Designing a nanobody against a bacterial Tox-ART-HYD1 domain

This site on a bacterial Tox-ART-HYD1 domain-containing protein posed a problem of mixed chemistry. A helix carrying acidic residues and a phenylalanine lay beside a strand and tail rich in basic residues and glycine, so a binder had to accommodate opposite charges, nonpolar surface and exposed backbone together.

Target sequence: MGGDTGKQSLYHYTNEKGANGIFDSNQLNPSLKANNPKDVRYGDGQYLSDIAPETKTPAQLAKQFINVPNKYKYTHYVEIDVSGLEVIKGRDGVFVIPNETALDLIGRIVRSGKVGGK

Starting nanobody sequence: QVKLEESGGGSVQTGGSLRLTCAASGRTSSIWVMGWFRQAPGKEREFVSGIIVDLGRTGYADSVKGRFTISRDNAKNTVDLQMNSLKPEDTAIYYCAADFEFYGNWAPENFKYWGQGTQVTVSS

Predicted complex (target, then binder):
Amino acid sequence: MGGDTGKQSLYHYTNEKGANGIFDSNQLNPSLKANNPKDVRYGDGQYLSDIAPETKTPAQLAKQFINVPNKYKYTHYVEIDVSGLEVIKGRDGVFVIPNETALDLIGRIVRSGKVGGK
Amino acid sequence: QVKLEESGGGSVQTGGSLRLTCAASGRTSSIWVMGWFRQAPGKEREFVSGIIVDLGRTGYADSVKGRFTISRDNAKNTVDLQMNSLKPEDTAIYYCAADFEFYGNWAPENFKYWGQGTQVTVSS
Repeated sequence: MGGDTGKQSLYHYTNEKGANGIFDSNQLNPSLKANNPKDVRYGDGQYLSDIAPETKTPAQLAKQFINVPNKYKYTHYVEIDVSGLEVIKGRDGVFVIPNETALDLIGRIVRSGKVGGK
Repeated sequence: QVKLEESGGGSVQTGGSLRLTCAASGRTSSIWVMGWFRQAPGKEREFVSGIIVDLGRTGYADSVKGRFTISRDNAKNTVDLQMNSLKPEDTAIYYCAADFEFYGNWAPENFKYWGQGTQVTVSS
């Protein structure tokens, strides 16, 4: 029973280009199985994590998310308020909002920054 | 630990221009946002302009829109403020600020690191 607001937030991890796209549009595009069937394991939707950006390096996040260390894919984060949305746990550290279209982020961006920032 | 040093301040007549530079050192790879604030005598420190440094996305106070431009060279740990069409009410100490996180607004309390300030004086 934490928090005094009942707000729920999760992290979207991306690279610089992805972060810029989010701020350009105020939208988060879904991951679609048709575009990348090996990486979209829990259905079409917005993929998020409860792993805080202060706790892992980009390579560790990639190991967690795609089981291959990679220091270039998950260099930035956007913390998103997911209150009122359907969120399904895929596995430890991986959640999905089932969706075939973009998620509107107006009023939902809590903070942003670089992974591994101190 | 981030250290910020401002330069480029000085005196100019109304209608003139100045370019301020803020140089960052220390843990600069973690900086996500930088901004310029100013404080005139007897007034509170106010936001002037800010930038999400990696993305190049900028914000401006209404009082300076169209006259001031904030920019960063991607290869440098510097942020510049080009100030054109200066007015006496722009007279202030200008401070550079930086932080590792952006909370969706430019409030000065959201910035952890601050420079010592540089004086800008605009005469009639």

All structures and binding outcomes described here were computed rather than measured. Residues are numbered sequentially along each chain, not by an antibody convention.

1. The first variant changed glutamate 101 to alanine in the nanobody's CDR3. The glutamate had hydrogen-bonded to target Tyr77 and formed a salt bridge with Arg111, while lying near target Glu54. The mutation was predicted to improve binding and became the running best. Alanine only grazed Tyr77 and Ser112, and binder Arg57 gained a hydrogen bond to Asn20. Relief from the neighbouring negative charge probably outweighed the lost polar contacts.

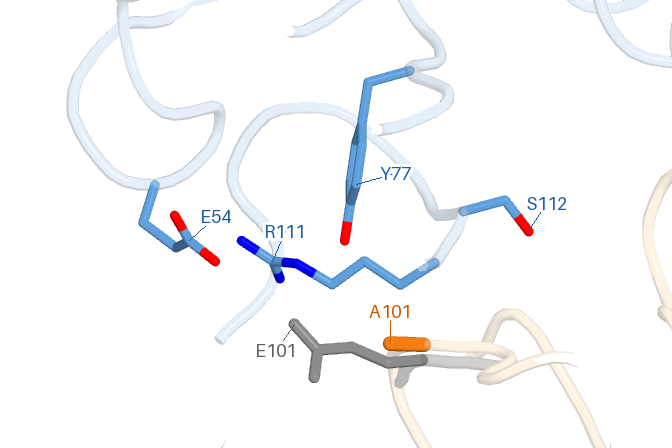
Glutamate 101 to alanine near target Glu54, Tyr77, Arg111 and Ser112, with the old side chain gray, the new one orange and target residues blue. The close-ups each come from a single predicted structure, whose polar contacts are dashed; only those that persist from model to model count as bonds in the text.

2. Next came tryptophan 32 to phenylalanine in CDR1. The indole had rested against target His76, Ser112, Gly113 and Lys114, hydrogen-bonding to Ser112. This variant was predicted to bind better and was carried forward. Phenylalanine kept the strand contacts but lost His76 and the hydrogen bonding. Elsewhere, binder Ile52 left Phe23, and binder Asp54 no longer sat close to Glu16. The smaller ring may have let the loops settle with less charge repulsion.

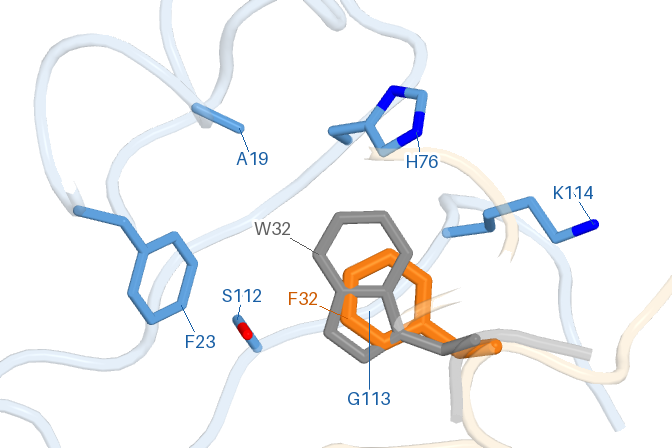
Tryptophan 32 to phenylalanine, with target His76, Ser112, Gly113 and Lys114.

3. Aspartate 54 to leucine replaced a CDR2 carboxylate that had hydrogen-bonded to target His76 and formed a salt bridge with Lys114. Predicted binding was far worse, and the variant was set aside. No reliable binding arrangement emerged. Leucine could supply neither polar interaction, suggesting that these anchored the loop.

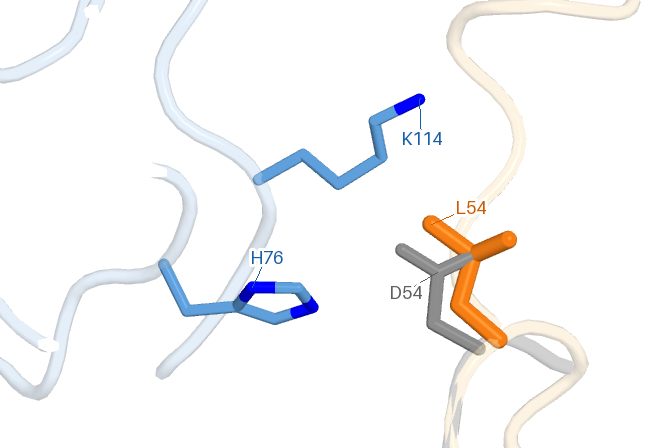
Aspartate 54 to leucine, with target His76 and Lys114.

4. Phenylalanine 32 to glutamine exchanged the ring lying along target Ser112, Gly113 and Lys114 for an amide. This was predicted to impair binding severely, so phenylalanine stayed. Glutamine retained only Gly113, and binder Ser29 and Ile31 lost their backbone hydrogen bonds to Lys114, although Arg57 gained one to the Phe23 backbone. A flat ring over the glycine probably helped hold CDR1 against the strand.

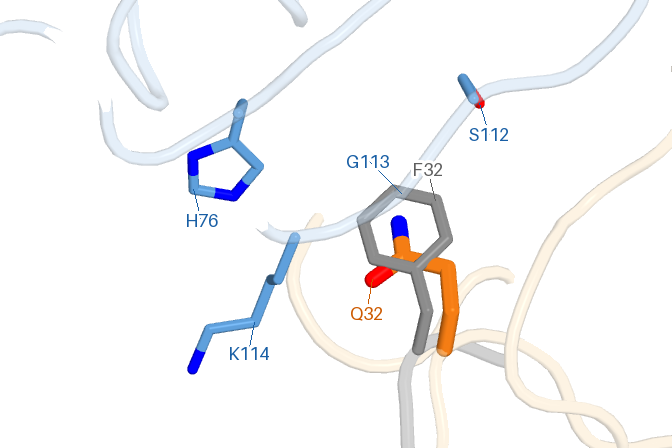
Phenylalanine 32 to glutamine, with target His76, Ser112, Gly113 and Lys114.

5. Leucine 55 to phenylalanine enlarged a CDR2 side chain nestled against Glu16, Ala19, Asn20 and Phe23 of the target helix. Predicted binding was essentially unchanged, and the running best kept leucine. The ring covered the same residues, while binder Asp54 again approached Glu16. Either hydrophobic side chain apparently suited this patch.

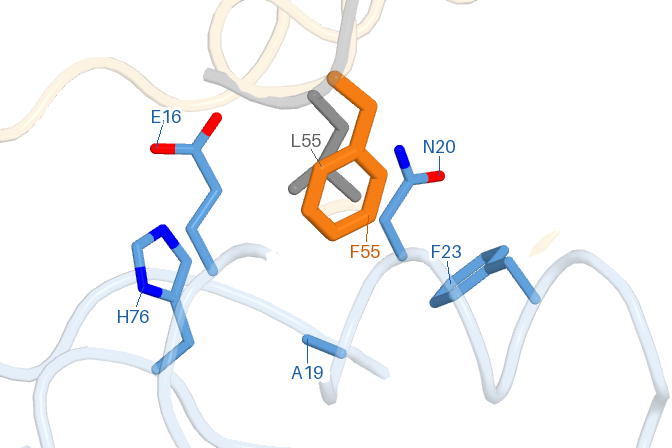
Leucine 55 to phenylalanine, with target Glu16, Ala19, Asn20 and Phe23.

6. In CDR3, phenylalanine 100 to glutamate put a charge where the ring had leaned on target Lys118. The variant was predicted to bind about as well as the running best and was not adopted. Glutamate merely brushed Ser112 and Gly113, forming no salt bridge. The Lys118 contact seemed dispensable, or perhaps a negative charge near this basic stretch compensated for it.

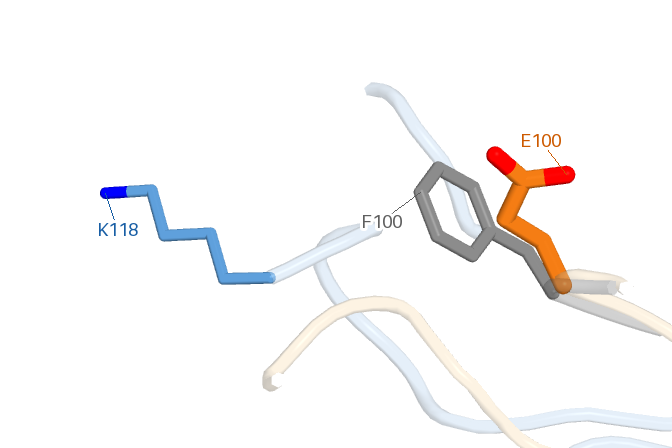
Phenylalanine 100 to glutamate, with target Lys118.

7. Leucine 55 to serine shortened the side chain covering target Glu16, Ala19, Asn20 and Phe23. The mutation was predicted to impair binding greatly and was dropped. Serine scarcely reached Asn20. Binder Ile31 and Arg57 lost their hydrogen bonds to Lys114 and Asn20, respectively, and Asp54 drew near Glu16. Nonpolar bulk here probably steadied the wider interface.

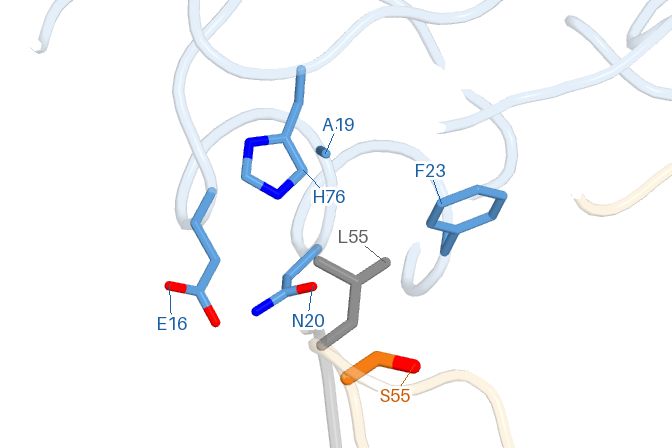
Leucine 55 to serine, with target Glu16, Ala19, Asn20 and Phe23.

8. This variant combined serine 29 to glutamate, leucine 55 to phenylalanine and phenylalanine 100 to isoleucine. The serine's backbone had bonded to target Lys114, the leucine had covered the helix patch, and the phenylalanine had touched Lys118. Together the mutations were predicted to improve binding, and all three entered the running best. Each new residue preserved its predecessor's contacts, leaving the gain unexplained. Glu29 might have complemented the nearby lysines, but no mutation could be credited individually, and Phe55 alone had been neutral.

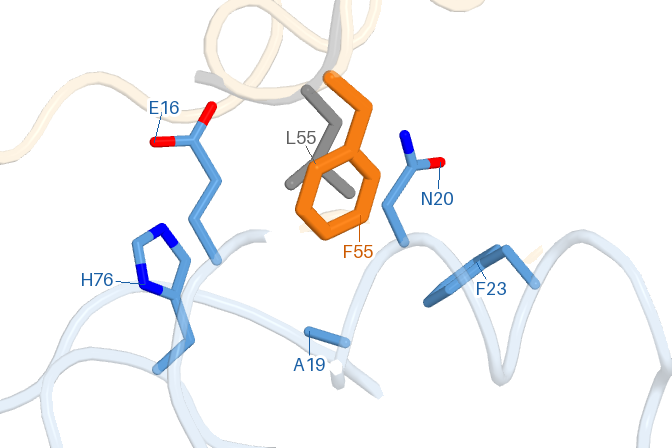
Leucine 55 to phenylalanine, with target Glu16, Ala19, Asn20, Phe23 and His76.

9. Serine 30 to alanine in CDR1 came with alanine 107 to glycine and proline 108 to glutamate in CDR3. The serine had skimmed target Lys114, Gly117 and Lys118; the others had no consistent target contact. Predicted binding hardly moved, and the running best stood. Ala30 made the same glancing contacts and the CDR3 pair still did not engage, as would be expected of peripheral positions.

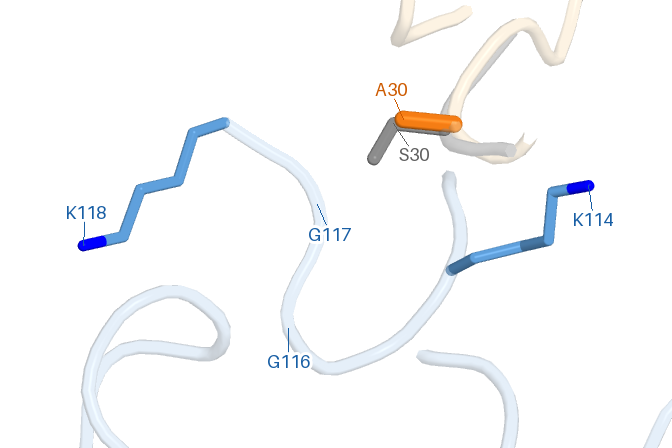
Serine 30 to alanine, with target Lys114, Gly116, Gly117 and Lys118.

10. Aspartate 54 to leucine was then joined by arginine 57 to lysine and tyrosine 103 to leucine. The aspartate had engaged target His76 and Lys114, and the tyrosine had lain against Arg111. The arginine had hydrogen-bonded to Asn20, rested on Phe23 and paired with Asp24. The combination was predicted to bind much worse and was discarded. Its position on the target was uncertain. Leu54 had been damaging alone, so little could be inferred about the other mutations.

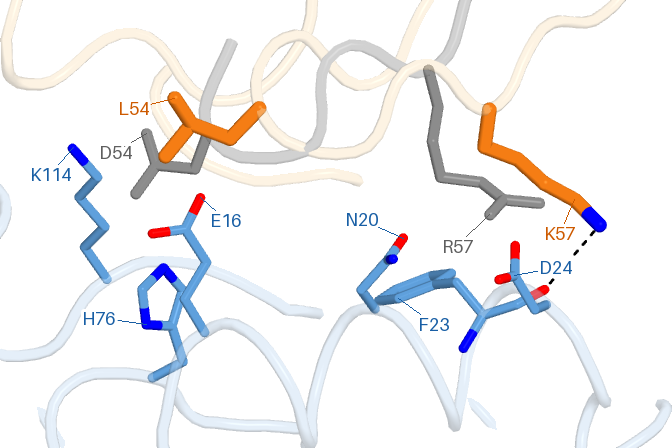
Aspartate 54 to leucine and arginine 57 to lysine, with target Asn20, Phe23, Asp24, His76 and Lys114.

11. Isoleucine 31 to arginine, phenylalanine 32 to leucine and phenylalanine 102 to tyrosine were tried together. Ile31 had bonded through its backbone to target Lys114, and Phe32 had covered Ser112 and Gly113. Phe102 had touched Phe23 and shared a backbone hydrogen bond with Ser112. Predicted binding fell sharply, and none was kept. The model gave no dependable complex. Losing the ring at 32, adding positive charge near Lys114 or crowding Phe23 with a hydroxyl could each have contributed.

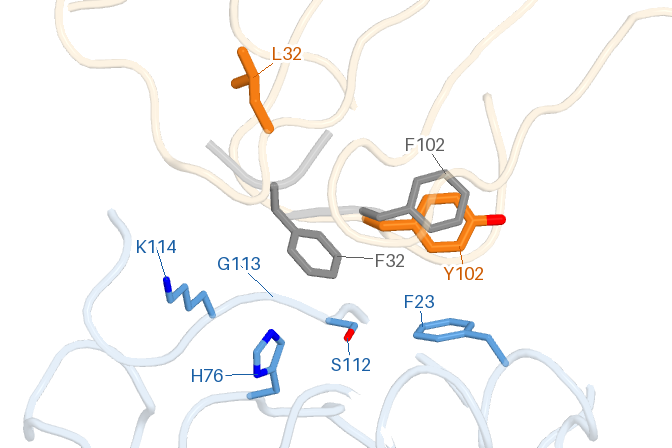
Phenylalanine 102 to tyrosine and phenylalanine 32 to leucine, with target Phe23, Ser112, Gly113 and Lys114.

12. Isoleucine 100 to arginine replaced the side chain resting on target Lys118. The variant was predicted to bind far worse, and isoleucine remained. Arginine made only faint contact with Ser112, Gly113, Lys114 and Gly116, while binder Arg57 gained a hydrogen bond to the Asn20 backbone. Since glutamate had also lost Lys118 without penalty, repulsion from the target's lysines was the likelier cause.

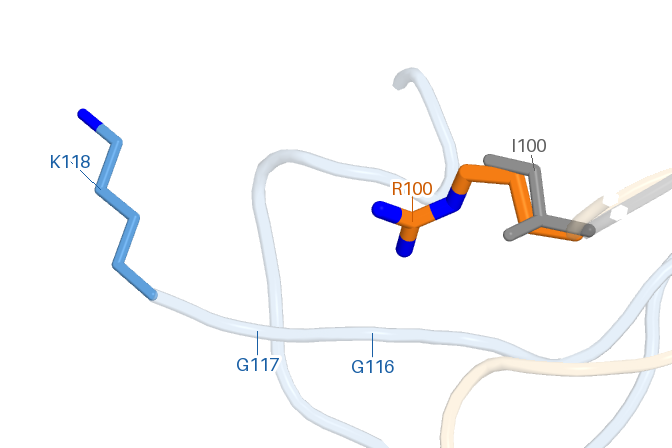
Isoleucine 100 to arginine, with target Gly116, Gly117 and Lys118.

13. Phenylalanine 55 to tyrosine added a hydroxyl to the ring against target Glu16, Ala19, Asn20 and Phe23. This was predicted to impair binding and was not retained. Tyrosine left Glu16, reached His76 and hydrogen-bonded to Ser112. Binder Phe32 regained contact with Lys114, but Ile31 lost its backbone bond there. Accommodating the hydroxyl may have shifted the loops at a cost the new bond did not repay.

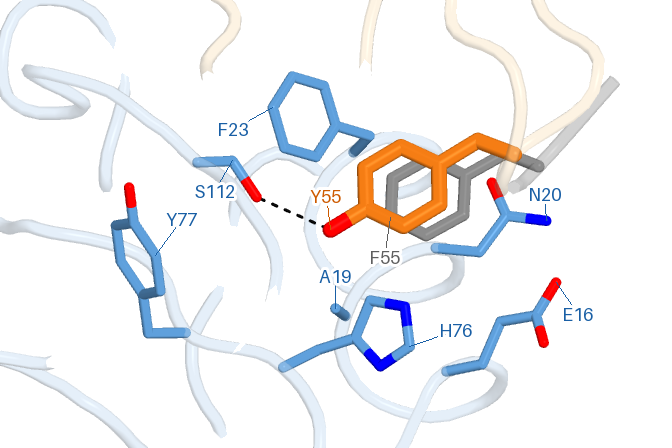
Phenylalanine 55 to tyrosine, with target Glu16, Ala19, Asn20, Phe23, His76 and Ser112.

14. Isoleucine 31 to threonine and alanine 101 to proline accompanied phenylalanine 55 to tyrosine. Ile31 had bonded to target Lys114, Phe55 had covered the helix patch, and Ala101 by now touched Arg111. A large loss of binding was predicted, leaving the running best in place. No convincing docked structure resulted. Tyr55 was already unfavourable, and proline might have distorted the backbone beside Phe102, but their effects were inseparable from the threonine's.

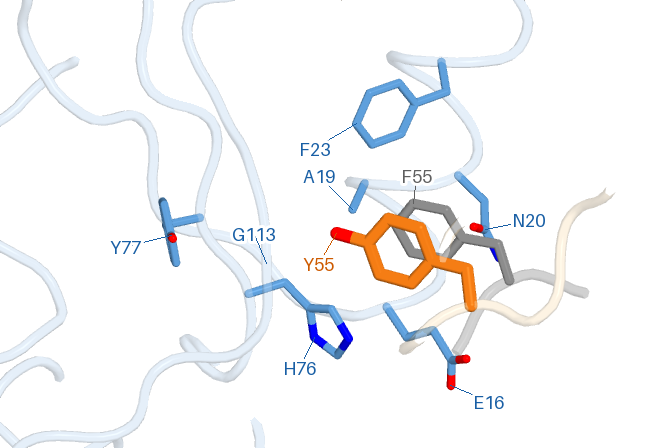
Phenylalanine 55 to tyrosine, with target Glu16, Ala19, Asn20, Phe23 and His76.

15. Serine 30 to methionine was combined with aspartate 54 to arginine and arginine 57 to lysine. Ser30 had grazed target Lys114, Gly117 and Lys118, Asp54 had held His76 and Lys114, and Arg57 had spanned Asn20, Phe23 and Asp24. The variant was predicted to bind much worse and was rejected. Its placement could not be established. Reversing the charge facing Lys114 was a plausible cause, though it was never tested alone.

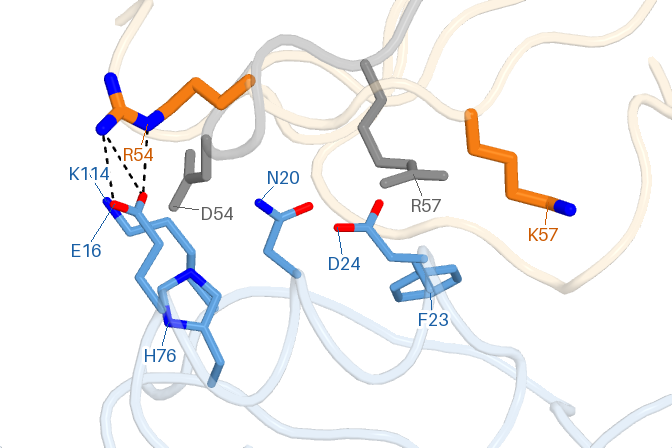
Aspartate 54 to arginine and arginine 57 to lysine, with target Asn20, Phe23, Asp24, His76 and Lys114.

The overall best was variant 8, carrying Glu29, Phe32, Phe55, Ile100 and Ala101. It had a confidently modelled interface and was predicted to bind far better than the starting nanobody.

Final nanobody sequence: QVKLEESGGGSVQTGGSLRLTCAASGRTESIFVMGWFRQAPGKEREFVSGIIVDFGRTGYADSVKGRFTISRDNAKNTVDLQMNSLKPEDTAIYYCAADIAFYGNWAPENFKYWGQGTQVTVSS

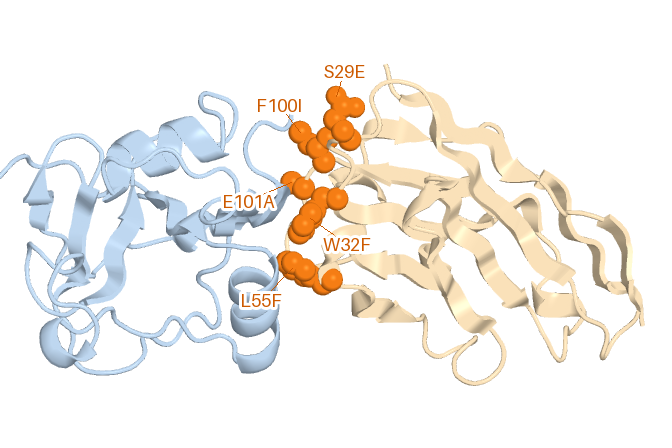
The final complex, with the target pale blue, the binder pale orange and side chains that differ from the start as orange spheres.

Against this target, the predictions favoured aspartate at binder position 54 facing His76 and Lys114, phenylalanine at 32 over Ser112 and Gly113, and leucine or phenylalanine at 55 on the helix. Alanine was preferred to glutamate at 101, near target Glu54. The best model also retained backbone bonds from binder residues 29 and 31 to Lys114 and from Phe102 to Ser112, along with Arg57 paired with Asp24 and Tyr103 against Arg111, although their individual contributions were not isolated. Position 100 accepted hydrophobic or acidic side chains. The predictions argued against arginine there, glutamine at 32, serine or tyrosine at 55, and removing the carboxylate at 54.